Student: The target is a flagellar basal body rod protein N-terminal domain-containing protein from Zooshikella, possibly just one domain of it: MSLLLETSTVSLLNKFLEGTLLEHKLIANNIANVDTQGYKAKTIKTNNNFTALINSLDNSHSSQSAINSIKQWVPEHNIQSDSTASKIELEKELAKLSKNVIHYQAILTAKSKLNNMLTLAIKEGKS

The starting binder is a nanobody: QVQLVESGGGLVQPGGSLRLSCAASGSGGMVLFSGWYRQAPGKQRELVAHIFILGITVYADSVKGRFTISRDNAKNTVYLQMNSLKPEDTAVYYCNEVQAEIPSGSSRHQRFYYSWGQGTQVTVSS

Co-folded model of the target and the binder:
């Protein structure tokens, strides 16, 4: 049923939003500590499943394996420290933050549009 | 060369409210985001809230639902409304602002201007 599929898509977008928000906070804290002695930048180990979901939404192809993998992904378990750099590069972190905000906005927009579509489907089912 | 001045900190009882202000002066590029960070004694500075030029906001989990960030572009001032304050909110609060040089690029060569205020103390205790 198309309503059940769209509800499952909202669940996946919520998972991506969760990861994007955690990433935002990590980048912001890296930036806040650029001059903190001994601070090592933290990132989320991302996988290709976010890209696969976005591609699925664009072209109607999705893999159940990719969907299940995204649903099992726990952002907090995938935080890693940069062990190779001795110093945070502020301009690189600011660029990452800008990209993250664009991504966050895209996810919020997608959720809003999907919720509007689900609301219309419910109203049409009543008439 | 953007200068930031925080105000509005103080002593408040648990459950109380404060409103922080951060006034920006000087010249710079296009504001990308403004935000509030805090640092408790013996801890690292952490994000409290960001607000972006299009009004998108991000909050730390510990303050979501209690704090609200807003910006008055006409006054070049960002605010943090803090409600339902808890002893663990005790910290020095710093505002920051990041601006992008116009026109902005998408590469690591994008130039940014990055400014911090001097901080304002917030103390929540009975």
């Amino acid at each position: 049923m198309s309503l059940l599929l769209e509800t499952s898509t909202v669940s996946l977008l919520n998972k991506f939003l969760e990861g994007t928000l955690l990433e935002h906070k990590l980048i912001a804290n890296n930036i806040a500590n650029v001059d903190t002695q001994g601070y090592k930048a933290k990132t989320i180990k991302t996988n290709n499943n976010f890209t696969a979901l976005i591609n699925s939404l664009d072209n109607s192809h999705s893999s159940q394996s990719a969907i299940n993998s995204i649903k099992q992904w726990v952002p907090e378990h995938n935080i890693q420290s940069d062990s190779t750099a001795s110093k945070i590069e502020l301009e690189k972190e600011l660029a990452k933050l800008s990209k993250n905000v664009i991504h966050y906005q895209a996810i919020l927009t997608a959720k809003s549009k999907l919720n509007n579509m689900l609301t219309l489907a419910i109203k049409e089912g009543k008439s | 060369q953007v200068q930031l001045v925080e105000s509005g900190g103080g002593l408040v009882q648990p459950g109380g409210s404060l409103r922080l202000s951060c006034a920006a002066s000087g010249s710079g590029g296009m504001v990308l985001f403004s935000g509030w960070y805090r640092q408790a004694p013996g801890k690292q500075r952490e994000l409290v809230a960001h607000i972006f030029i299009l009004g998108i906001t991000v909050y730390a989990d510990s303050v979501k639902g209690r704090f609200t960030i807003s910006r008055d572009n006409a006054k070049n001032t960002v605010y943090l409304q803090m409600n339902s304050l808890k002893p663990e909110d005790t910290a020095v609060y710093y505002c920051n602002e990041v601006q992008a040089e116009i026109p902005s690029g998408s590469s690591r060569h994008q130039r940014f201007y990055y400014s911090w205020g001097q901080g304002t103390q917030v103390t929540v205790s009975s």

Where do they meet?

Tutor: The structures and every effect on binding come from computational prediction, not measurement. Numbering runs sequentially along each chain, without an antibody scheme.

The site is mostly helical. Along one target stretch, L21, H24, K25, A28 and A32 meet the binder's CDR2 residues H50 and V58 and framework residues such as Y37 and L47. Along another, target L90, L94, L97, V101 and Y104 offer hydrophobic surface to the CDRs. This design is our initial reference.

Student: What does L54A, in CDR2, do in round one?

Tutor: It is predicted to bind better, and becomes the reference. Both leucine and alanine only graze target Q105, so the contacts don't explain the gain.

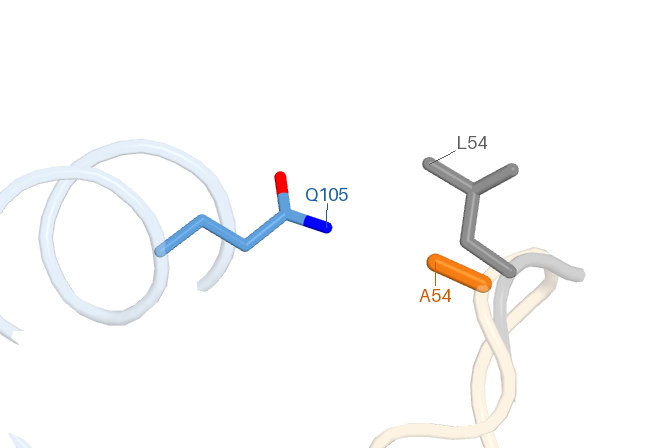
L54A beside target Q105, with the old side chain gray, the new one orange and the target blue. Only one of the repeated predictions is pictured each time, with dashes for its possible hydrogen bonds; the text follows the consensus of the predictions, so the two can differ.

Student: And F52Y, in the same loop?

Tutor: Predicted binding is about the same, so the reference stays. Phenylalanine rests against target H24 and V101. Tyrosine, which adds a hydroxyl, keeps only V101, at no evident cost.

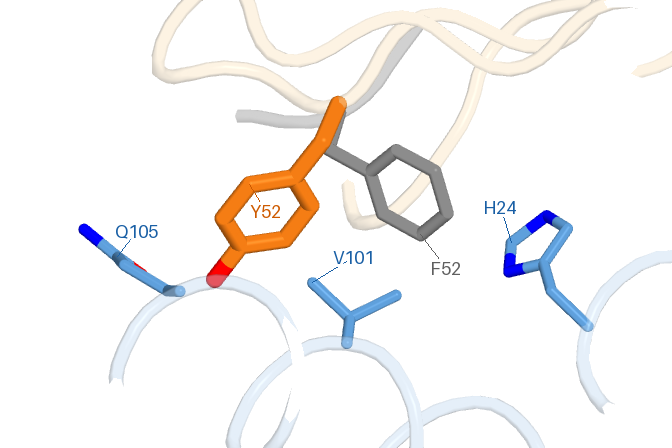
F52Y with target H24, V101 and Q105.

Student: What about Q110K in CDR3?

Tutor: It makes little difference in silico and is not kept. Glutamine brushes target E91. Lysine could in principle pair with that acid, but it forms no lasting contact.

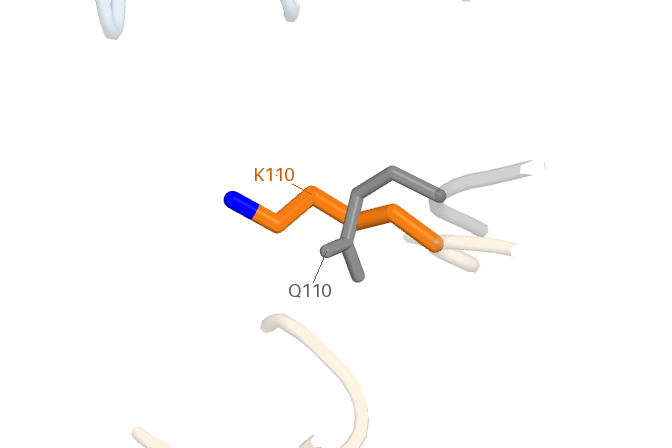
Q110K, with no target residue near enough to draw.

Student: Round four combines L32S in CDR1 with F112Y and Y114F in CDR3. How does it fare?

Tutor: It is predicted to bind about as well as the reference, which stays. Serine loses binder L32's faint contact with target S98. Binder F112 lies against target L94, and tyrosine there adds L90 and E91. Binder Y114 touches target I31, L90 and L94 and hydrogen-bonds to the I31 backbone; phenylalanine lacks the hydroxyl for that bond and meets I31 and A32. The gains and losses may offset each other.

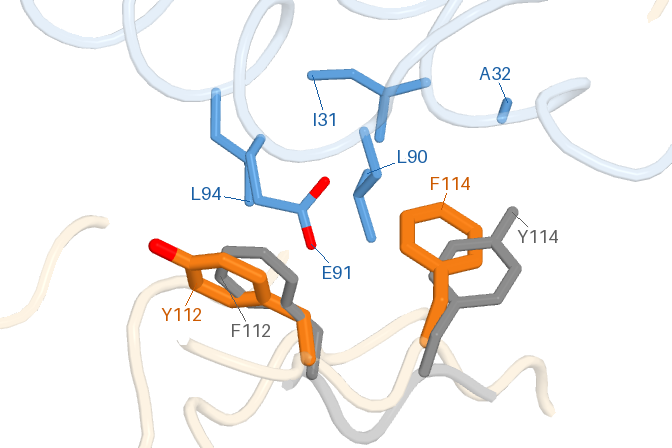
Y114F and F112Y with target I31, A32, L90, E91 and L94, the old binder overlaid on the new pose.

Student: What happens with Y59E in CDR2 plus Y114S?

Tutor: The pair is expected to hurt and is dropped. The binder can't be placed reliably, so its new contacts are unknown. Serine removes the ring that covers target I31, L90 and L94, while glutamate adds a charge where binder Y59 skims target K25. Either could be responsible.

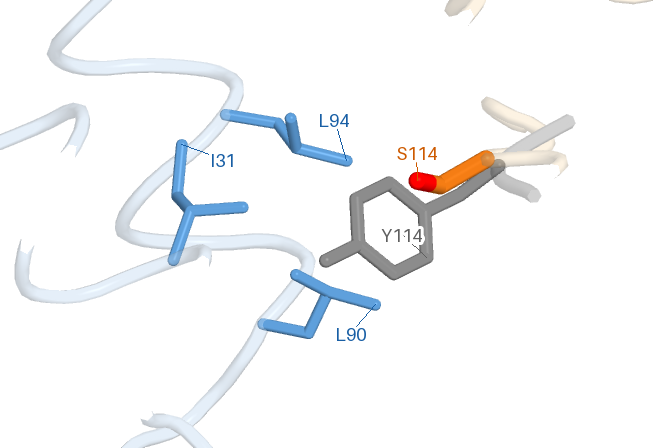
Y114S with target I31, L90 and L94.

Student: And A54E, F112Q and Y114I together?

Tutor: They outperform the reference in silico, and all three are carried forward. Binder E54 loses alanine's light touch on target Q105, and Q112 still lies against target L94. I114 keeps target L90 but gives up tyrosine's other packing and its hydrogen bond.

Elsewhere, binder H50 gains target A28 and F52 gains L97. Binder R45 loses its packing against A32, while L47's packing and D61's salt bridge with target K25 disappear. The interface seems to resettle, and no single substitution can take the credit.

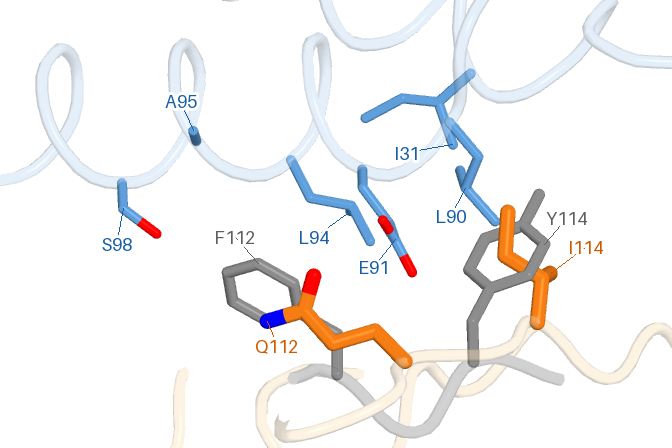
Y114I and F112Q with target I31, L90, L94 and S98.

Student: Round seven pairs F52L with H109R in CDR3. What is the result?

Tutor: A predicted gain, giving a new reference. Leucine keeps target V101 but sheds the ring's contacts with H24 and L97, and arginine loses histidine's hydrogen bond to target E91. Binder R45 regains target A32 and a backbone hydrogen bond to N33, and L47 returns to K25. However, binder F33 leaves target L94, and Y37's hydrogen bond and H50's packing with A28 go. A smaller residue at 52 may help the framework settle, but its effect can't be separated from H109R.

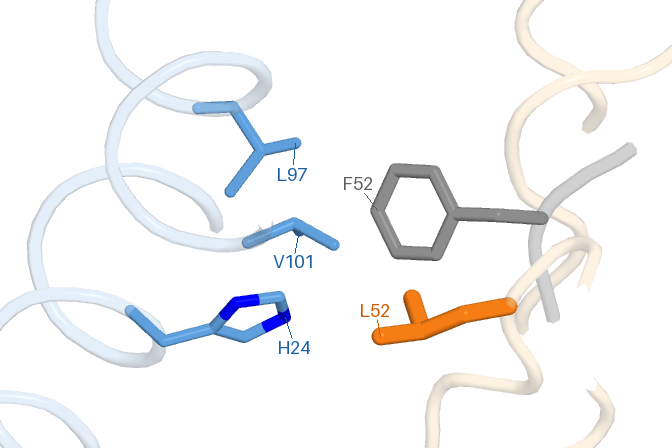
F52L with target H24, L97 and V101.

Student: How about L52Y with V58L, both in CDR2?

Tutor: That design is predicted to bind worse and is set aside. Tyrosine keeps target V101 and adds L97 and a hydrogen bond to H24. At binder position 58, valine covers target L21, H24 and K25, whereas leucine meets H24 and Y104.

The binder's F33, Y37 and H50 contacts lost in the previous round return, but I56 leaves target Y104, and L47 and D61 lose K25. The losses around K25 may outweigh the new hydrogen bonds.

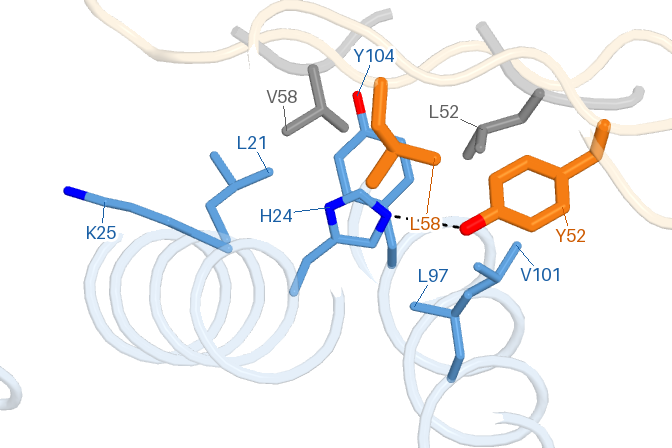
V58L and L52Y with target L21, H24, K25, L97, V101 and Y104.

Student: What does H50Q do on its own in CDR2?

Tutor: It brings a large predicted loss, so histidine stays. Both side chains press against target H24 and hydrogen-bond to it, which leaves the result unexplained by contacts. Perhaps the flat, rigid ring fits in a way that a flexible amide cannot.

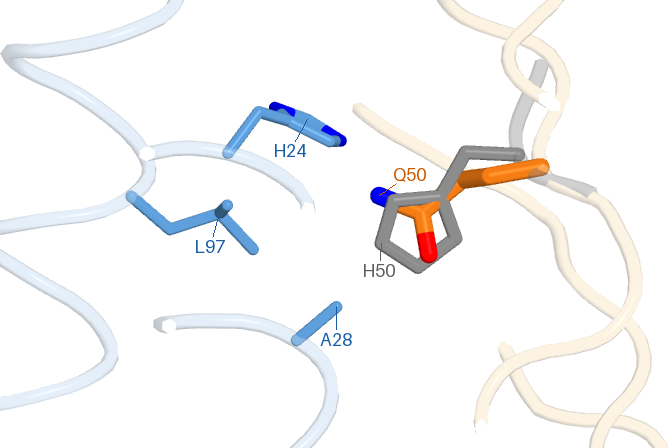
H50Q with target H24, A28 and L97.

Student: And V58Y alone?

Tutor: It is predicted to bind far more weakly, and valine is retained. Tyrosine still reaches target L21 and K25 but loses H24. A large ring probably fits poorly where compact valine nestles against the helix.

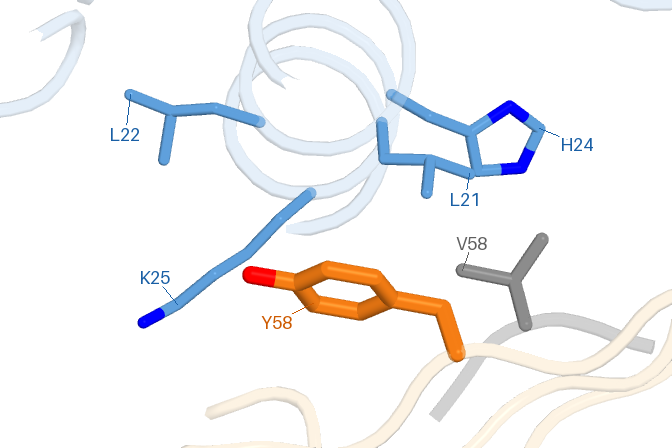
V58Y with target L21, L22, H24 and K25.

Student: Round eleven is H50L. How does that compare?

Tutor: It underperforms badly in silico and is discarded. No dependable bound arrangement emerges. Leucine's side chain cannot make histidine's hydrogen bond to target H24, which may be part of the reason.

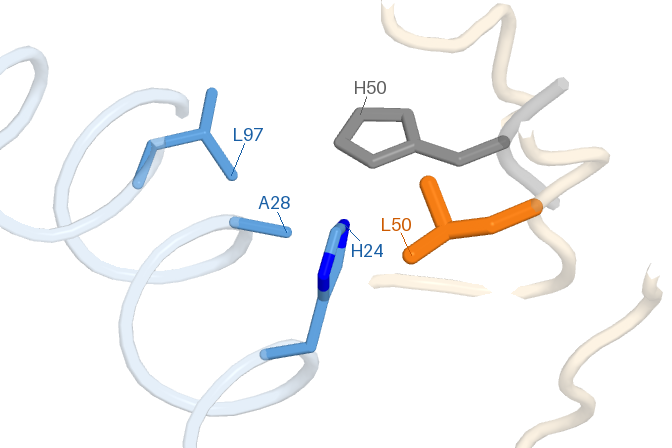
H50L with target H24, A28 and L97.

Student: What about H50M?

Tutor: This too is expected to hurt greatly, leaving the reference unchanged. The binder's placement is again uncertain. Since glutamine, leucine and methionine all fare poorly, the spot beside target H24 seems to need histidine's shape and polarity together.

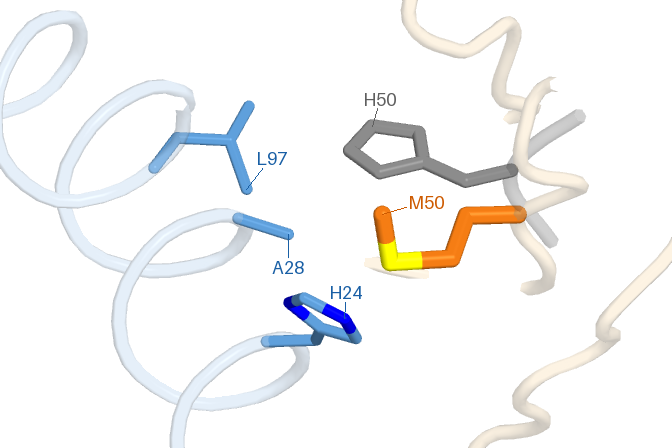
H50M with target H24, A28 and L97.

Student: What comes of L52I, V58T and Y59E together?

Tutor: Binding is predicted to be far worse, and none is kept. In the reference, binder L52 meets target V101, V58 covers L21, H24 and K25, and Y59's backbone hydrogen-bonds to K25. The variant gives no trustworthy complex to compare. Altered branching at 52, polarity at 58 or charge at 59 could each matter. Both designs containing Y59E lack a clear placement, which is suggestive, but neither isolates it.

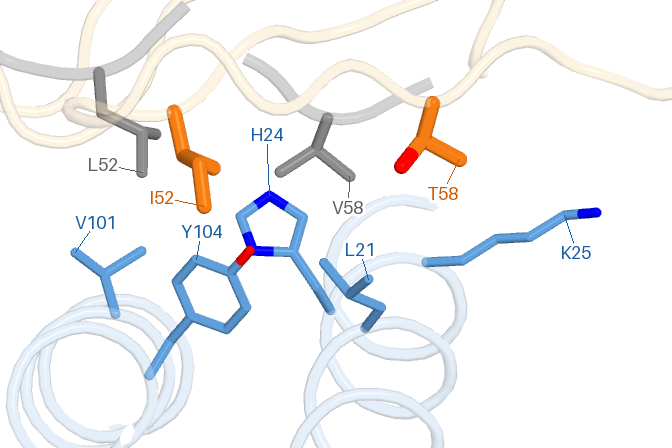
V58T and L52I with target L21, H24, K25, V101 and Y104.

Student: And E54F with I114P?

Tutor: The pair is a large predicted loss, so the reference holds. Either residue at 54 merely brushes target Q105. Isoleucine at 114 now only skims target I31 and L90, as does proline, which also grazes L94. Binder Q112 loses its packing against target L94 and a hydrogen bond to S98, although binder L52, I56 and R111 gain target H24, L108 and E91 respectively. Proline restricts the backbone and might distort CDR3, but E54F could contribute.

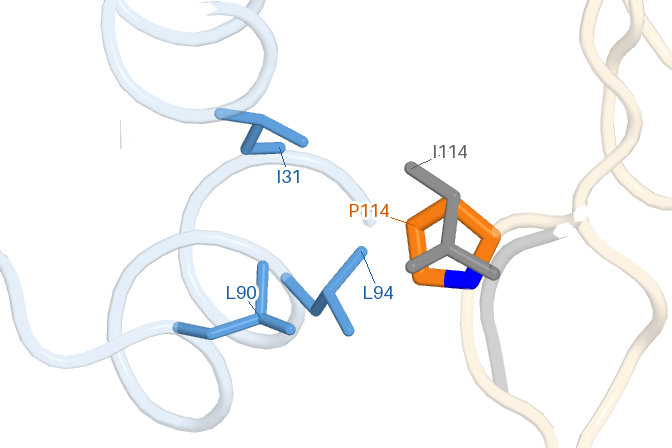
I114P with target I31, L90 and L94.

Student: What does F33L do in CDR1?

Tutor: It is predicted to bind more tightly and becomes the reference. Leucine sits against target L97, as phenylalanine does. Binder I56 gains target L108 and I114 settles onto L90 and L94, while Q112 loses its hydrogen bond to S98. The smaller side chain plausibly lets other hydrophobic residues approach the helix.

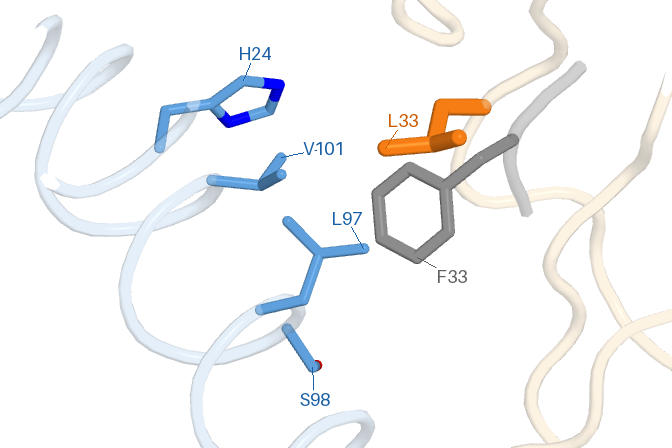
F33L with target H24, L97, S98 and V101.

Student: Which design comes out best overall?

Tutor: This one, which far outperforms the start in silico and has a confidently predicted interface. It carries F33L, F52L, L54E, H109R, F112Q and Y114I: QVQLVESGGGLVQPGGSLRLSCAASGSGGMVLLSGWYRQAPGKQRELVAHILIEGITVYADSVKGRFTISRDNAKNTVYLQMNSLKPEDTAVYYCNEVQAEIPSGSSRRQRQYISWGQGTQVTVSS

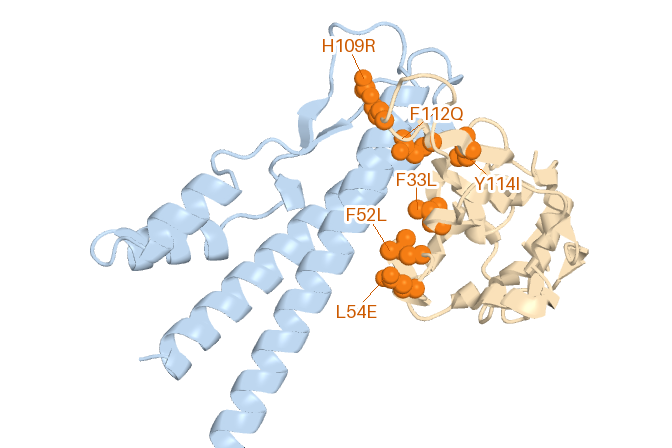
The whole final complex, with the target pale blue, the binder pale orange and side chains that differ from the start as orange spheres.

Student: So what does this target want from a binder?

Tutor: The predictions most clearly favor histidine at binder position 50, against target H24, and compact valine at 58, against L21, H24 and K25. Along the other helical stretch they favor medium-sized hydrophobic side chains: binder L33 on target L97, L52 on V101, and I114 on L90 and L94, with polar Q112 accepted beside L94 and S98. Of those four, only L33 is supported by a lone substitution.

Binder I56 on target Y104 and L108, the framework's Y37, R45, L47 and W116 around target A28 and A32, and D61's salt bridge to K25 also carry the modelled interface, though no round varies them.

The predictions argue against replacing H50 or putting a bulky ring at 58 and, less certainly, against glutamate at 59 and serine or proline at 114.